# Side-chain replacements in a nanobody designed against a bacterial cupin domain

The target was a bacterial cupin type-2 domain-containing protein.

Target sequence: MPTESTDDYDHLYVTEERRTLAEAPGLRVRILGLSQSQNVPWHTHSEITDTFFCMEGPMEIHMLEPKEAVLLQPGGSYSVEPQRPHFVQGETGGACRFMVVQGVGTYDYLPLKP

Starting nanobody, numbered sequentially along the chain: QVQLVESGGGLVQPGGSLRLSCAASGITIGGAILGWYRQAPGKQRELVARSISPSNLNYADSVKGRFTISRDNDKSTVYLQMNSLKPEDTAVYYCNILRRRGSSAVYYISWGQGTQVTVSS

In silico complex, binder last:
């Protein structure tokens, strides 16, 4: 099975803003900005935890296994454990901006099939 | 487990009124942020009215002066009074309840299944 590099996954979804603030082996900190109707599609990570910090929003994190949804106001944070499917958007598909801390572990982005 | 059930939708003539109800079970609603949203076919779900607190209410510009959000804590029910209805108000209407998670700016989201409102002559 082909394995993409840690940076090859960026083409899998469109964002208004995507900036890497810091990166080291096993850890990456980014700011993502989503405009209206943009989202981070349903996916999992095999090893890393995604920790989201809402900067502008509100933003929604939808999860499965179990099914759950949370809303973050600016200043709120929430972590999604490895292998848990999740989907991220601004409230009701509106705009948002957040920082995501991704680690510790090897980054991947594994889309769920429709 | 929180469950939300909307009711009170239906067919109404332009200029008419409807009162939507959203019955919540598994939660007291007094401390929650309450909202009504609507979604017309082919469109994104949009905020109609929100009660952040008893003294902090927000309405979409298109419904100001016509719609009123309210609550009855004893019945765990959220209401949307809709007056002077127009064809453009036709949509499925959903309530939601945001329950604070701990002390941070994080909320659990609960959505209802929706109730249809159709405004036509």

All structures here are predictions, and the binding outcomes were computed from them rather than measured.

## 1. Candidate L98V

L98V was computed to be strongly unfavorable relative to the starting design. The binder's L98, in CDR3, had no consistent contact with the target, yet with valine there the complex could no longer be modelled reliably. The contacts did not explain this, though leucine may have helped support the loop. The starting design remained the incumbent.

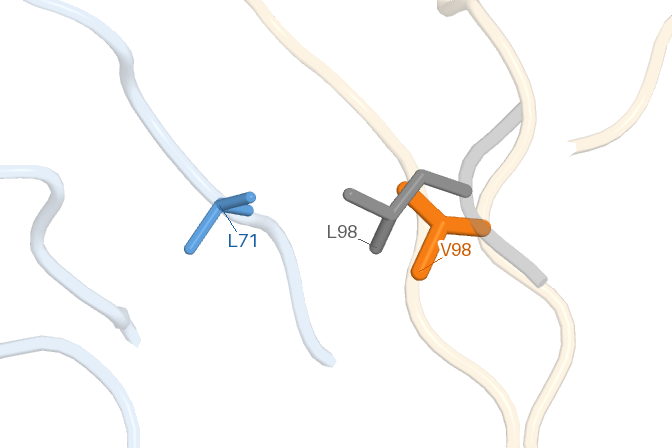
L98V near target L71, with the old side chain in gray, the new one in orange and target residues in blue. In every panel, a dashed line is a polar contact in that particular model; the text counts only contacts that most of the models share.

## 2. Candidate I109F

Also in CDR3, I109F was computed to be very unfavorable. The binder's I109 had nestled against target E60, A69, V70 and L71, with a main-chain hydrogen bond to A69. Phenylalanine gave no trustworthy binding mode and was dropped. It is hydrophobic too, but its broad, rigid ring may not have fitted this space.

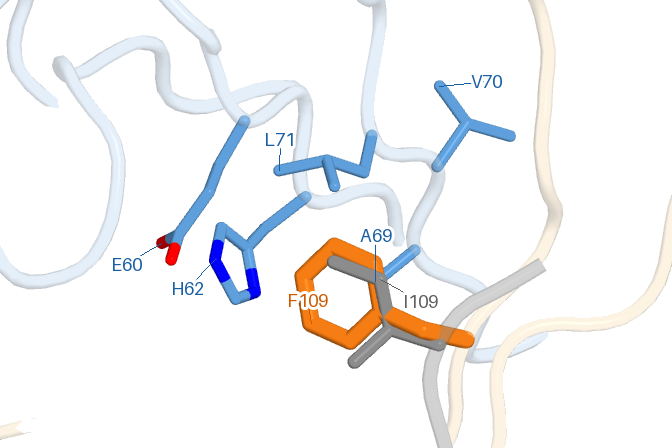
I109F among target E60, H62, A69, V70 and L71.

## 3. Candidate I109T

I109T was computed to be unfavorable by a wide margin, so isoleucine stayed. The nanobody again had no dependable placement on the target. Threonine keeps isoleucine's branching but is shorter and carries a hydroxyl, which would presumably leave the nonpolar surface around target A69 and L71 poorly covered.

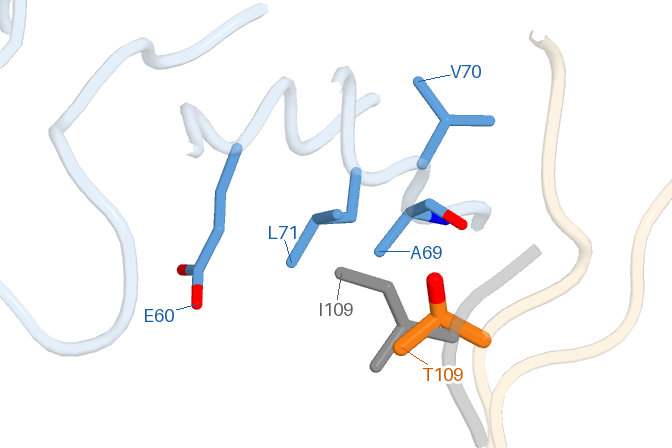
I109T laid onto the incumbent's pose, with target E60, A69, V70 and L71.

## 4. Candidate Y107M

The replacement Y107M was computed to be unfavorable and was not kept. The binder's Y107, in CDR3, had made a main-chain hydrogen bond to target L71 while its side chain lay against L71 and Q73. With methionine the pose became uncertain, suggesting that a flexible chain was a poor substitute for the flat ring.

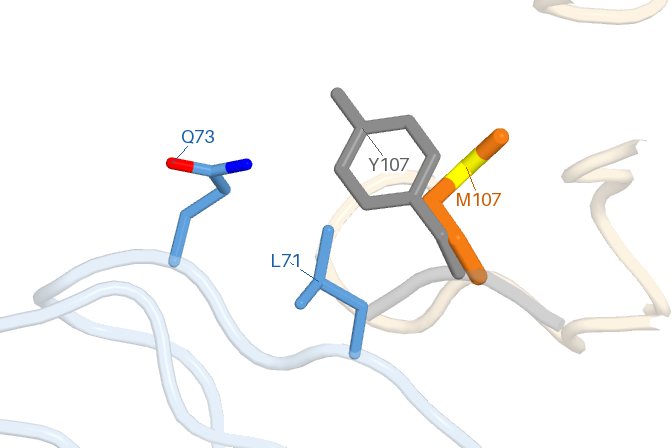
Y107M beside target L71 and Q73.

## 5. Candidate Y108R

Y108R was computed to be favorable. Tyrosine at this CDR3 position had rested on target V70, whereas arginine formed a salt bridge with target E68. Neighboring side chains in an extended segment point opposite ways, so position 108 could prefer quite different chemistry from 107 and 109. Pairing with the carboxylate was apparently worth more than the hydrophobic contact given up, and this candidate became the incumbent.

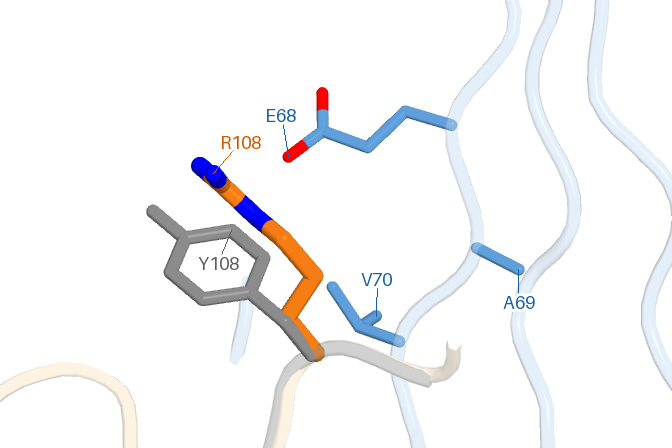
Y108R alongside target E68, A69 and V70.

## 6. Candidate Y107F

On the R108 background, Y107F was computed to be neutral. Phenylalanine preserved the backbone hydrogen bond to target L71 and the side-chain contacts with L71 and Q73. This implied that the tyrosine hydroxyl contributed little and the ring did the work. With nothing gained, the incumbent kept Y107.

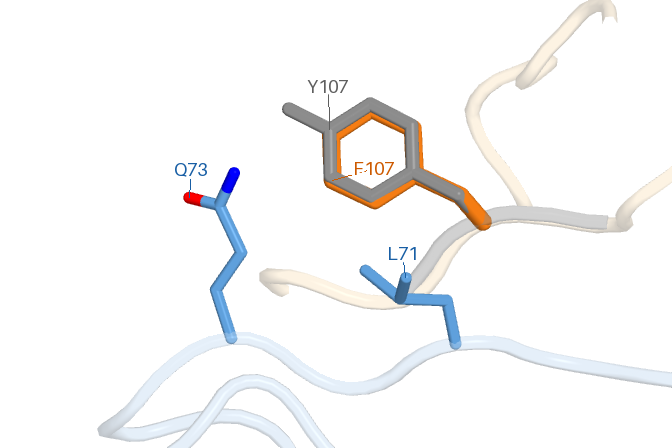
Y107F against target L71 and Q73.

## 7. Candidate Y107L

Leucine at the same position, Y107L, was computed to be unfavorable. It still touched target L71 and held the backbone hydrogen bond, but no longer reached Q73. The binder's A105 also lost its packing against Q73, and its V106 drew away from target G76. The ring thus seemed to help seat this whole stretch of CDR3, and tyrosine was retained.

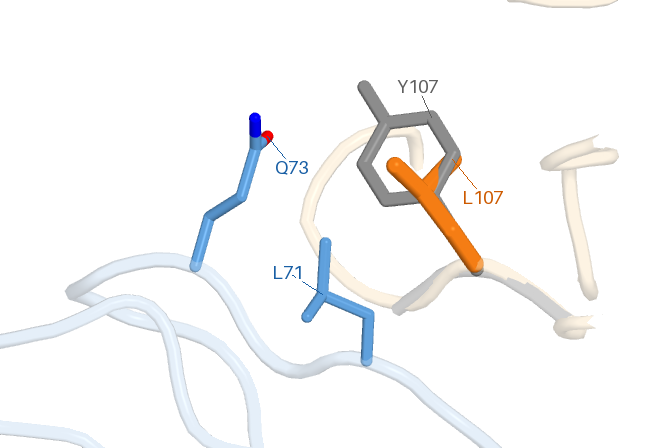
Y107L with target L71 and Q73.

## 8. Candidate I109E

I109E was computed to be heavily unfavorable and was discarded. In place of isoleucine's close fit, the prediction offered no credible complex. Glutamate would bring a negative charge into a largely nonpolar site bordered by target E60, so both the cost of shedding water and charge repulsion were plausible causes.

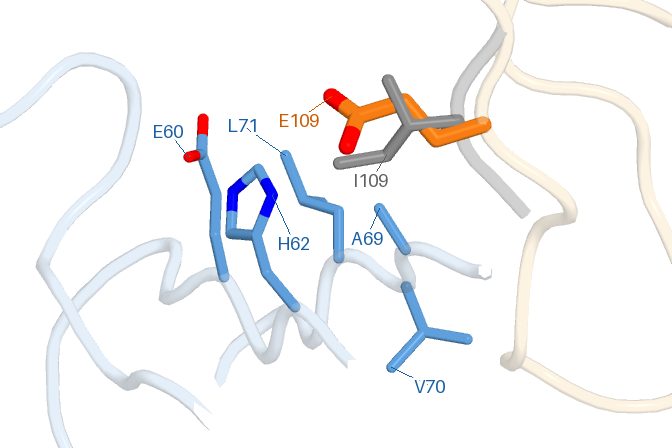
I109E superimposed on the incumbent's pose, near target E60, H62, A69, V70 and L71.

## 9. Candidate I109M

I109M was computed to be favorable. Methionine touched the same target residues as isoleucine, E60, A69, V70 and L71, and preserved the main-chain bond to A69. In the binder's framework, R45 gained a hydrogen bond involving backbone with target T92, and W111 recovered a contact with T92 that had been present at the start.

A slender, flexible, nonpolar chain may have filled the site in a way that let the framework settle closer. That reading also suited the poor results with a rigid ring and with polar side chains. The new incumbent carried Y108R+I109M.

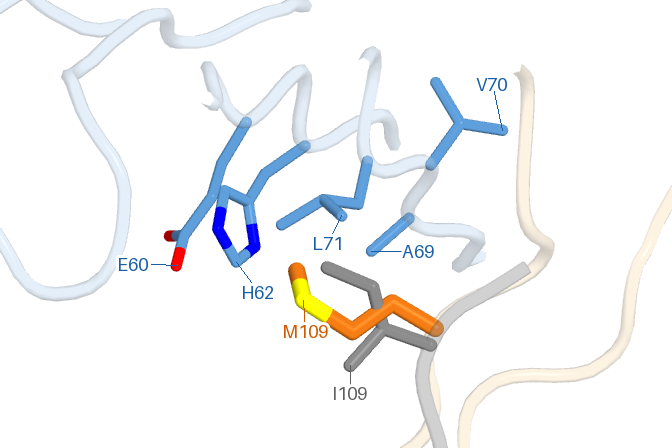
I109M surrounded by target E60, H62, A69, V70 and L71.

## 10. Candidate R50S

In CDR2, R50S was computed to be neither favorable nor unfavorable. The binder's R50 had formed a salt bridge with target E91, and serine made no lasting contact. The binder's R45 also lost its bond to target T92, while V106 and Y107 lost packing against target L72 and L71, respectively.

The contacts alone would have suggested a penalty. An exposed salt bridge can be worth little when water serves both partners nearly as well, which may have applied here. R50 stayed in the incumbent.

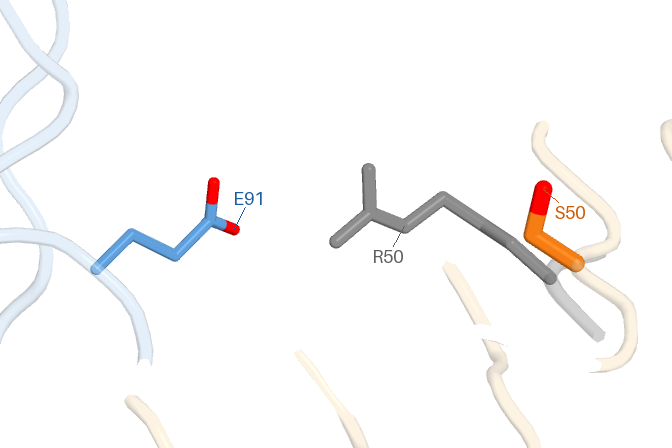
R50S opposite target E91.

## 11. Candidate A105G

A105G was computed to be essentially neutral and was not adopted. The binder's A105, in CDR3, had both leaned on target Q73 and joined it through a main-chain hydrogen bond. Glycine kept only the bond, and the binder's M109 lost touch with target V70. The methyl group appeared to be dispensable.

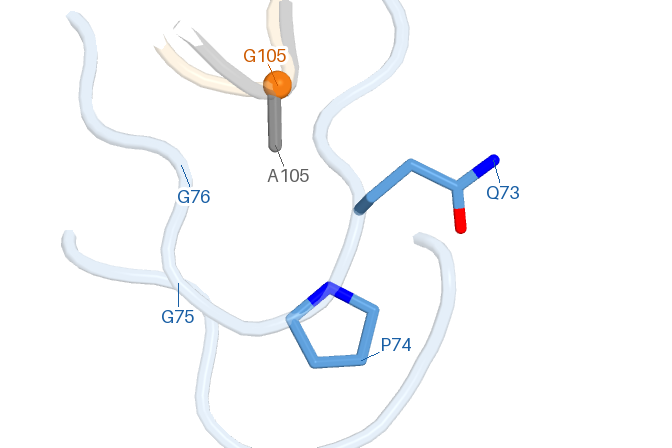
A105G by the target's Q73, P74, G75 and G76.

## 12. Candidate A105N

With A105N, the effect was again computed to be neutral. Asparagine retained both kinds of interaction with target Q73 and extended to G75. Brushing this target turn with a polar side chain evidently added little, and alanine remained.

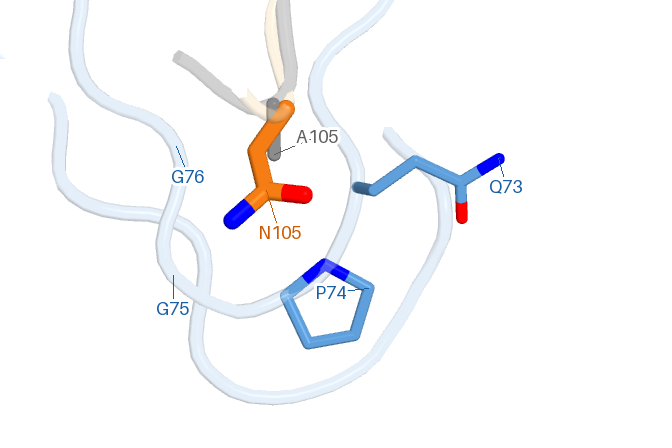
A105N next to target Q73, P74, G75 and G76.

## 13. Candidate A105W

The much bulkier A105W was computed to be about as favorable as the incumbent, which stood. Tryptophan lay against target G75 and G76 instead of Q73, while the backbone bond to Q73 persisted. Tolerance of everything from glycine to tryptophan suggested an open position that contributed mainly through its main chain.

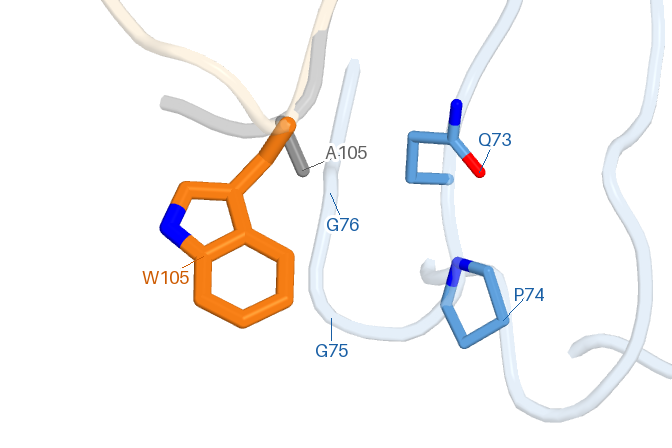
A105W near the target segment from Q73 to G76.

## 14. Candidate Y107V

Y107V was computed to be sharply unfavorable and was set aside. Where tyrosine had spanned target L71 and Q73, valine left the binding mode unresolved. Valine suits extended backbones, but it was probably too short to cover this surface. As with methionine and leucine, hydrophobicity alone did not replace the ring.

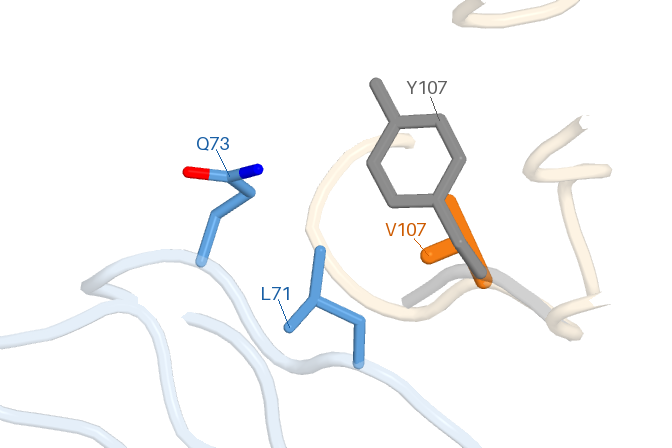
Y107V facing target L71 and Q73.

## 15. Candidate V106E

The CDR3 replacement V106E was computed to be highly unfavorable. In the incumbent, the binder's V106 sat against target V70 and L72. Glutamate kept L72 and reached Y78 but gave up V70, and the binder's W111 lost contact with target T92. Although the complex could still be modelled, a carboxylate on this hydrophobic patch likely paid for lost hydration without a charged partner in return. Valine was kept.

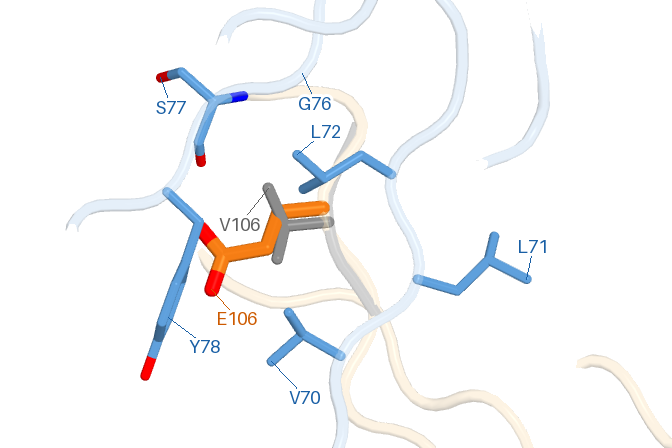
V106E over target V70, L71, L72, G76, S77 and Y78.

## 16. Candidate M109H

M109H was computed to be markedly unfavorable, leaving methionine in place. The snug arrangement against target E60, A69, V70 and L71 gave way to an unreliable model. Histidine is both ring-shaped and polar, combining the features that had seemed to count against the earlier unfavorable replacements here.

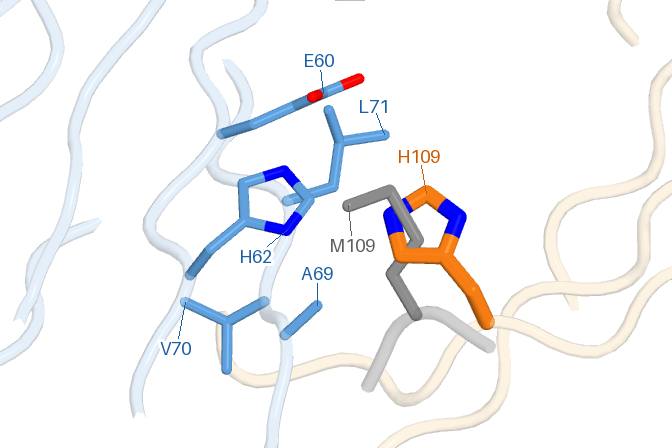
M109H amid target E60, H62, A69, V70 and L71.

## 17. Candidate Y107E

For Y107E, the change was computed to be strongly unfavorable, and the incumbent was unchanged. No convincing docked arrangement emerged. Glutamate removed the aromatic face that had covered target L71 and Q73 and would have put a charge beside the leucine, either of which could have contributed.

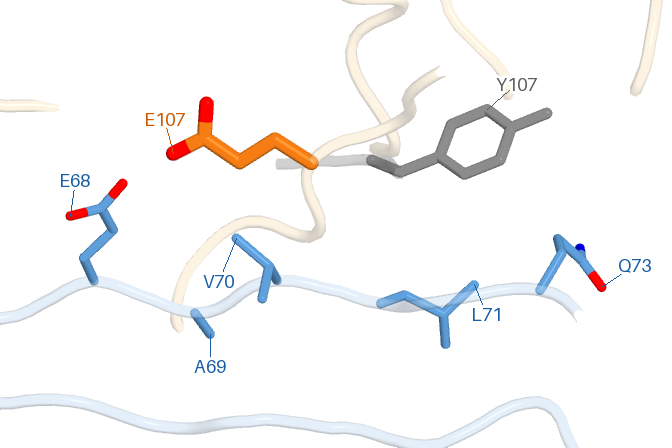
Y107E placed on the incumbent's pose, with target E68, A69, V70, L71 and Q73.

## 18. Candidate R101L

R101L was computed to be favorable. The binder's R101, in CDR3, had touched target Y78 in the starting design but had no persistent contact in the incumbent. Leucine settled against Y78, and a compact nonpolar group plausibly suited that ring better than a long, mobile, charged one.

The gain came despite the binder's R45 losing its bond to target T92 and M109 losing contact with target V70, so neither seemed essential. The incumbent now carried R101L+Y108R+I109M.

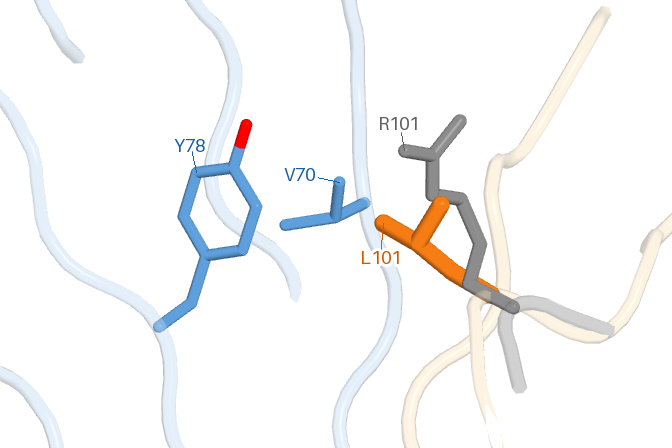
R101L near target V70 and Y78.

## 19. Candidate N58E

N58E, in CDR2, was computed to be neutral overall and was not carried forward. Neither asparagine nor glutamate engaged the target consistently. The binder's Y107 lost its contact with target Q73, without an evident cost. The added charge presumably lay too far from the interface to matter.

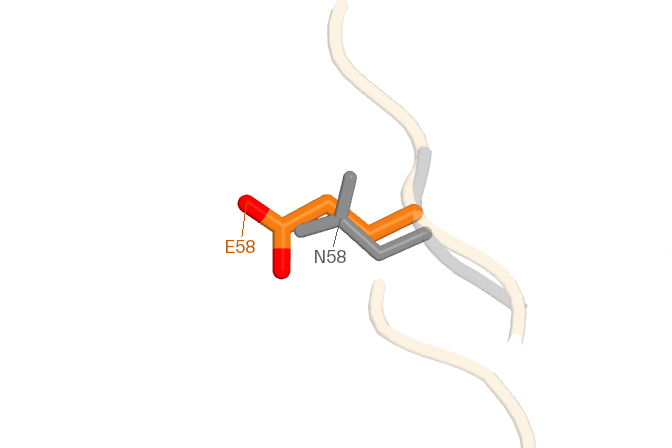
N58E, with no target residue close enough to be drawn.

## The resulting design and what the target favors

The best design was R101L+Y108R+I109M, computed to be far more favorable than the start, with an interface predicted at moderate confidence.

Final sequence: QVQLVESGGGLVQPGGSLRLSCAASGITIGGAILGWYRQAPGKQRELVARSISPSNLNYADSVKGRFTISRDNDKSTVYLQMNSLKPEDTAVYYCNILRRLGSSAVYRMSWGQGTQVTVSS

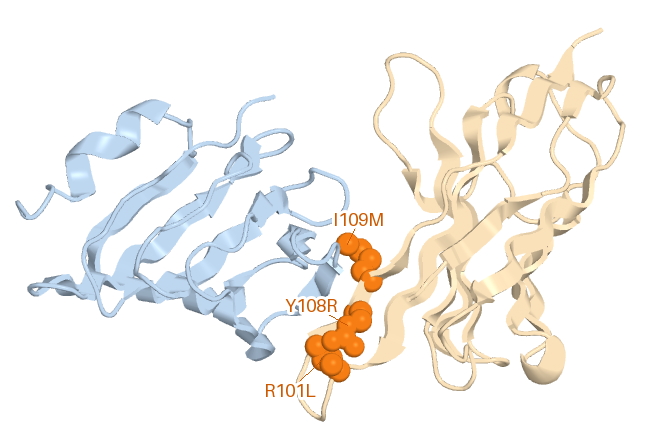
The final complex, with the target in pale blue, the binder in pale orange and the side chains that differ from the start as orange spheres.

The predictions favored a CDR3 running along the target like an added strand, with main-chain hydrogen bonds from binder positions 105, 107 and 109 to target Q73, L71 and A69, respectively. Position 109 did best with a flexible nonpolar chain, methionine, against target E60, A69 and L71. Position 107 called for an aromatic ring over target L71 and Q73, with tyrosine and phenylalanine about equal.

Between them, arginine at 108 was favored as a partner for target E68. Nonpolar side chains were preferred at 106, where valine met target L72, and at 101, where leucine met target Y78. The binder's L98, which touched target L71 in the final model, was also worth preserving.

The predictions argued against rings and polar or charged groups at 109, nonaromatic residues at 107, glutamate at 106 and shortening 98 to valine. They left more freedom at 105 and at the CDR2 positions 50 and 58, where the replacements tried made no appreciable difference to predicted binding.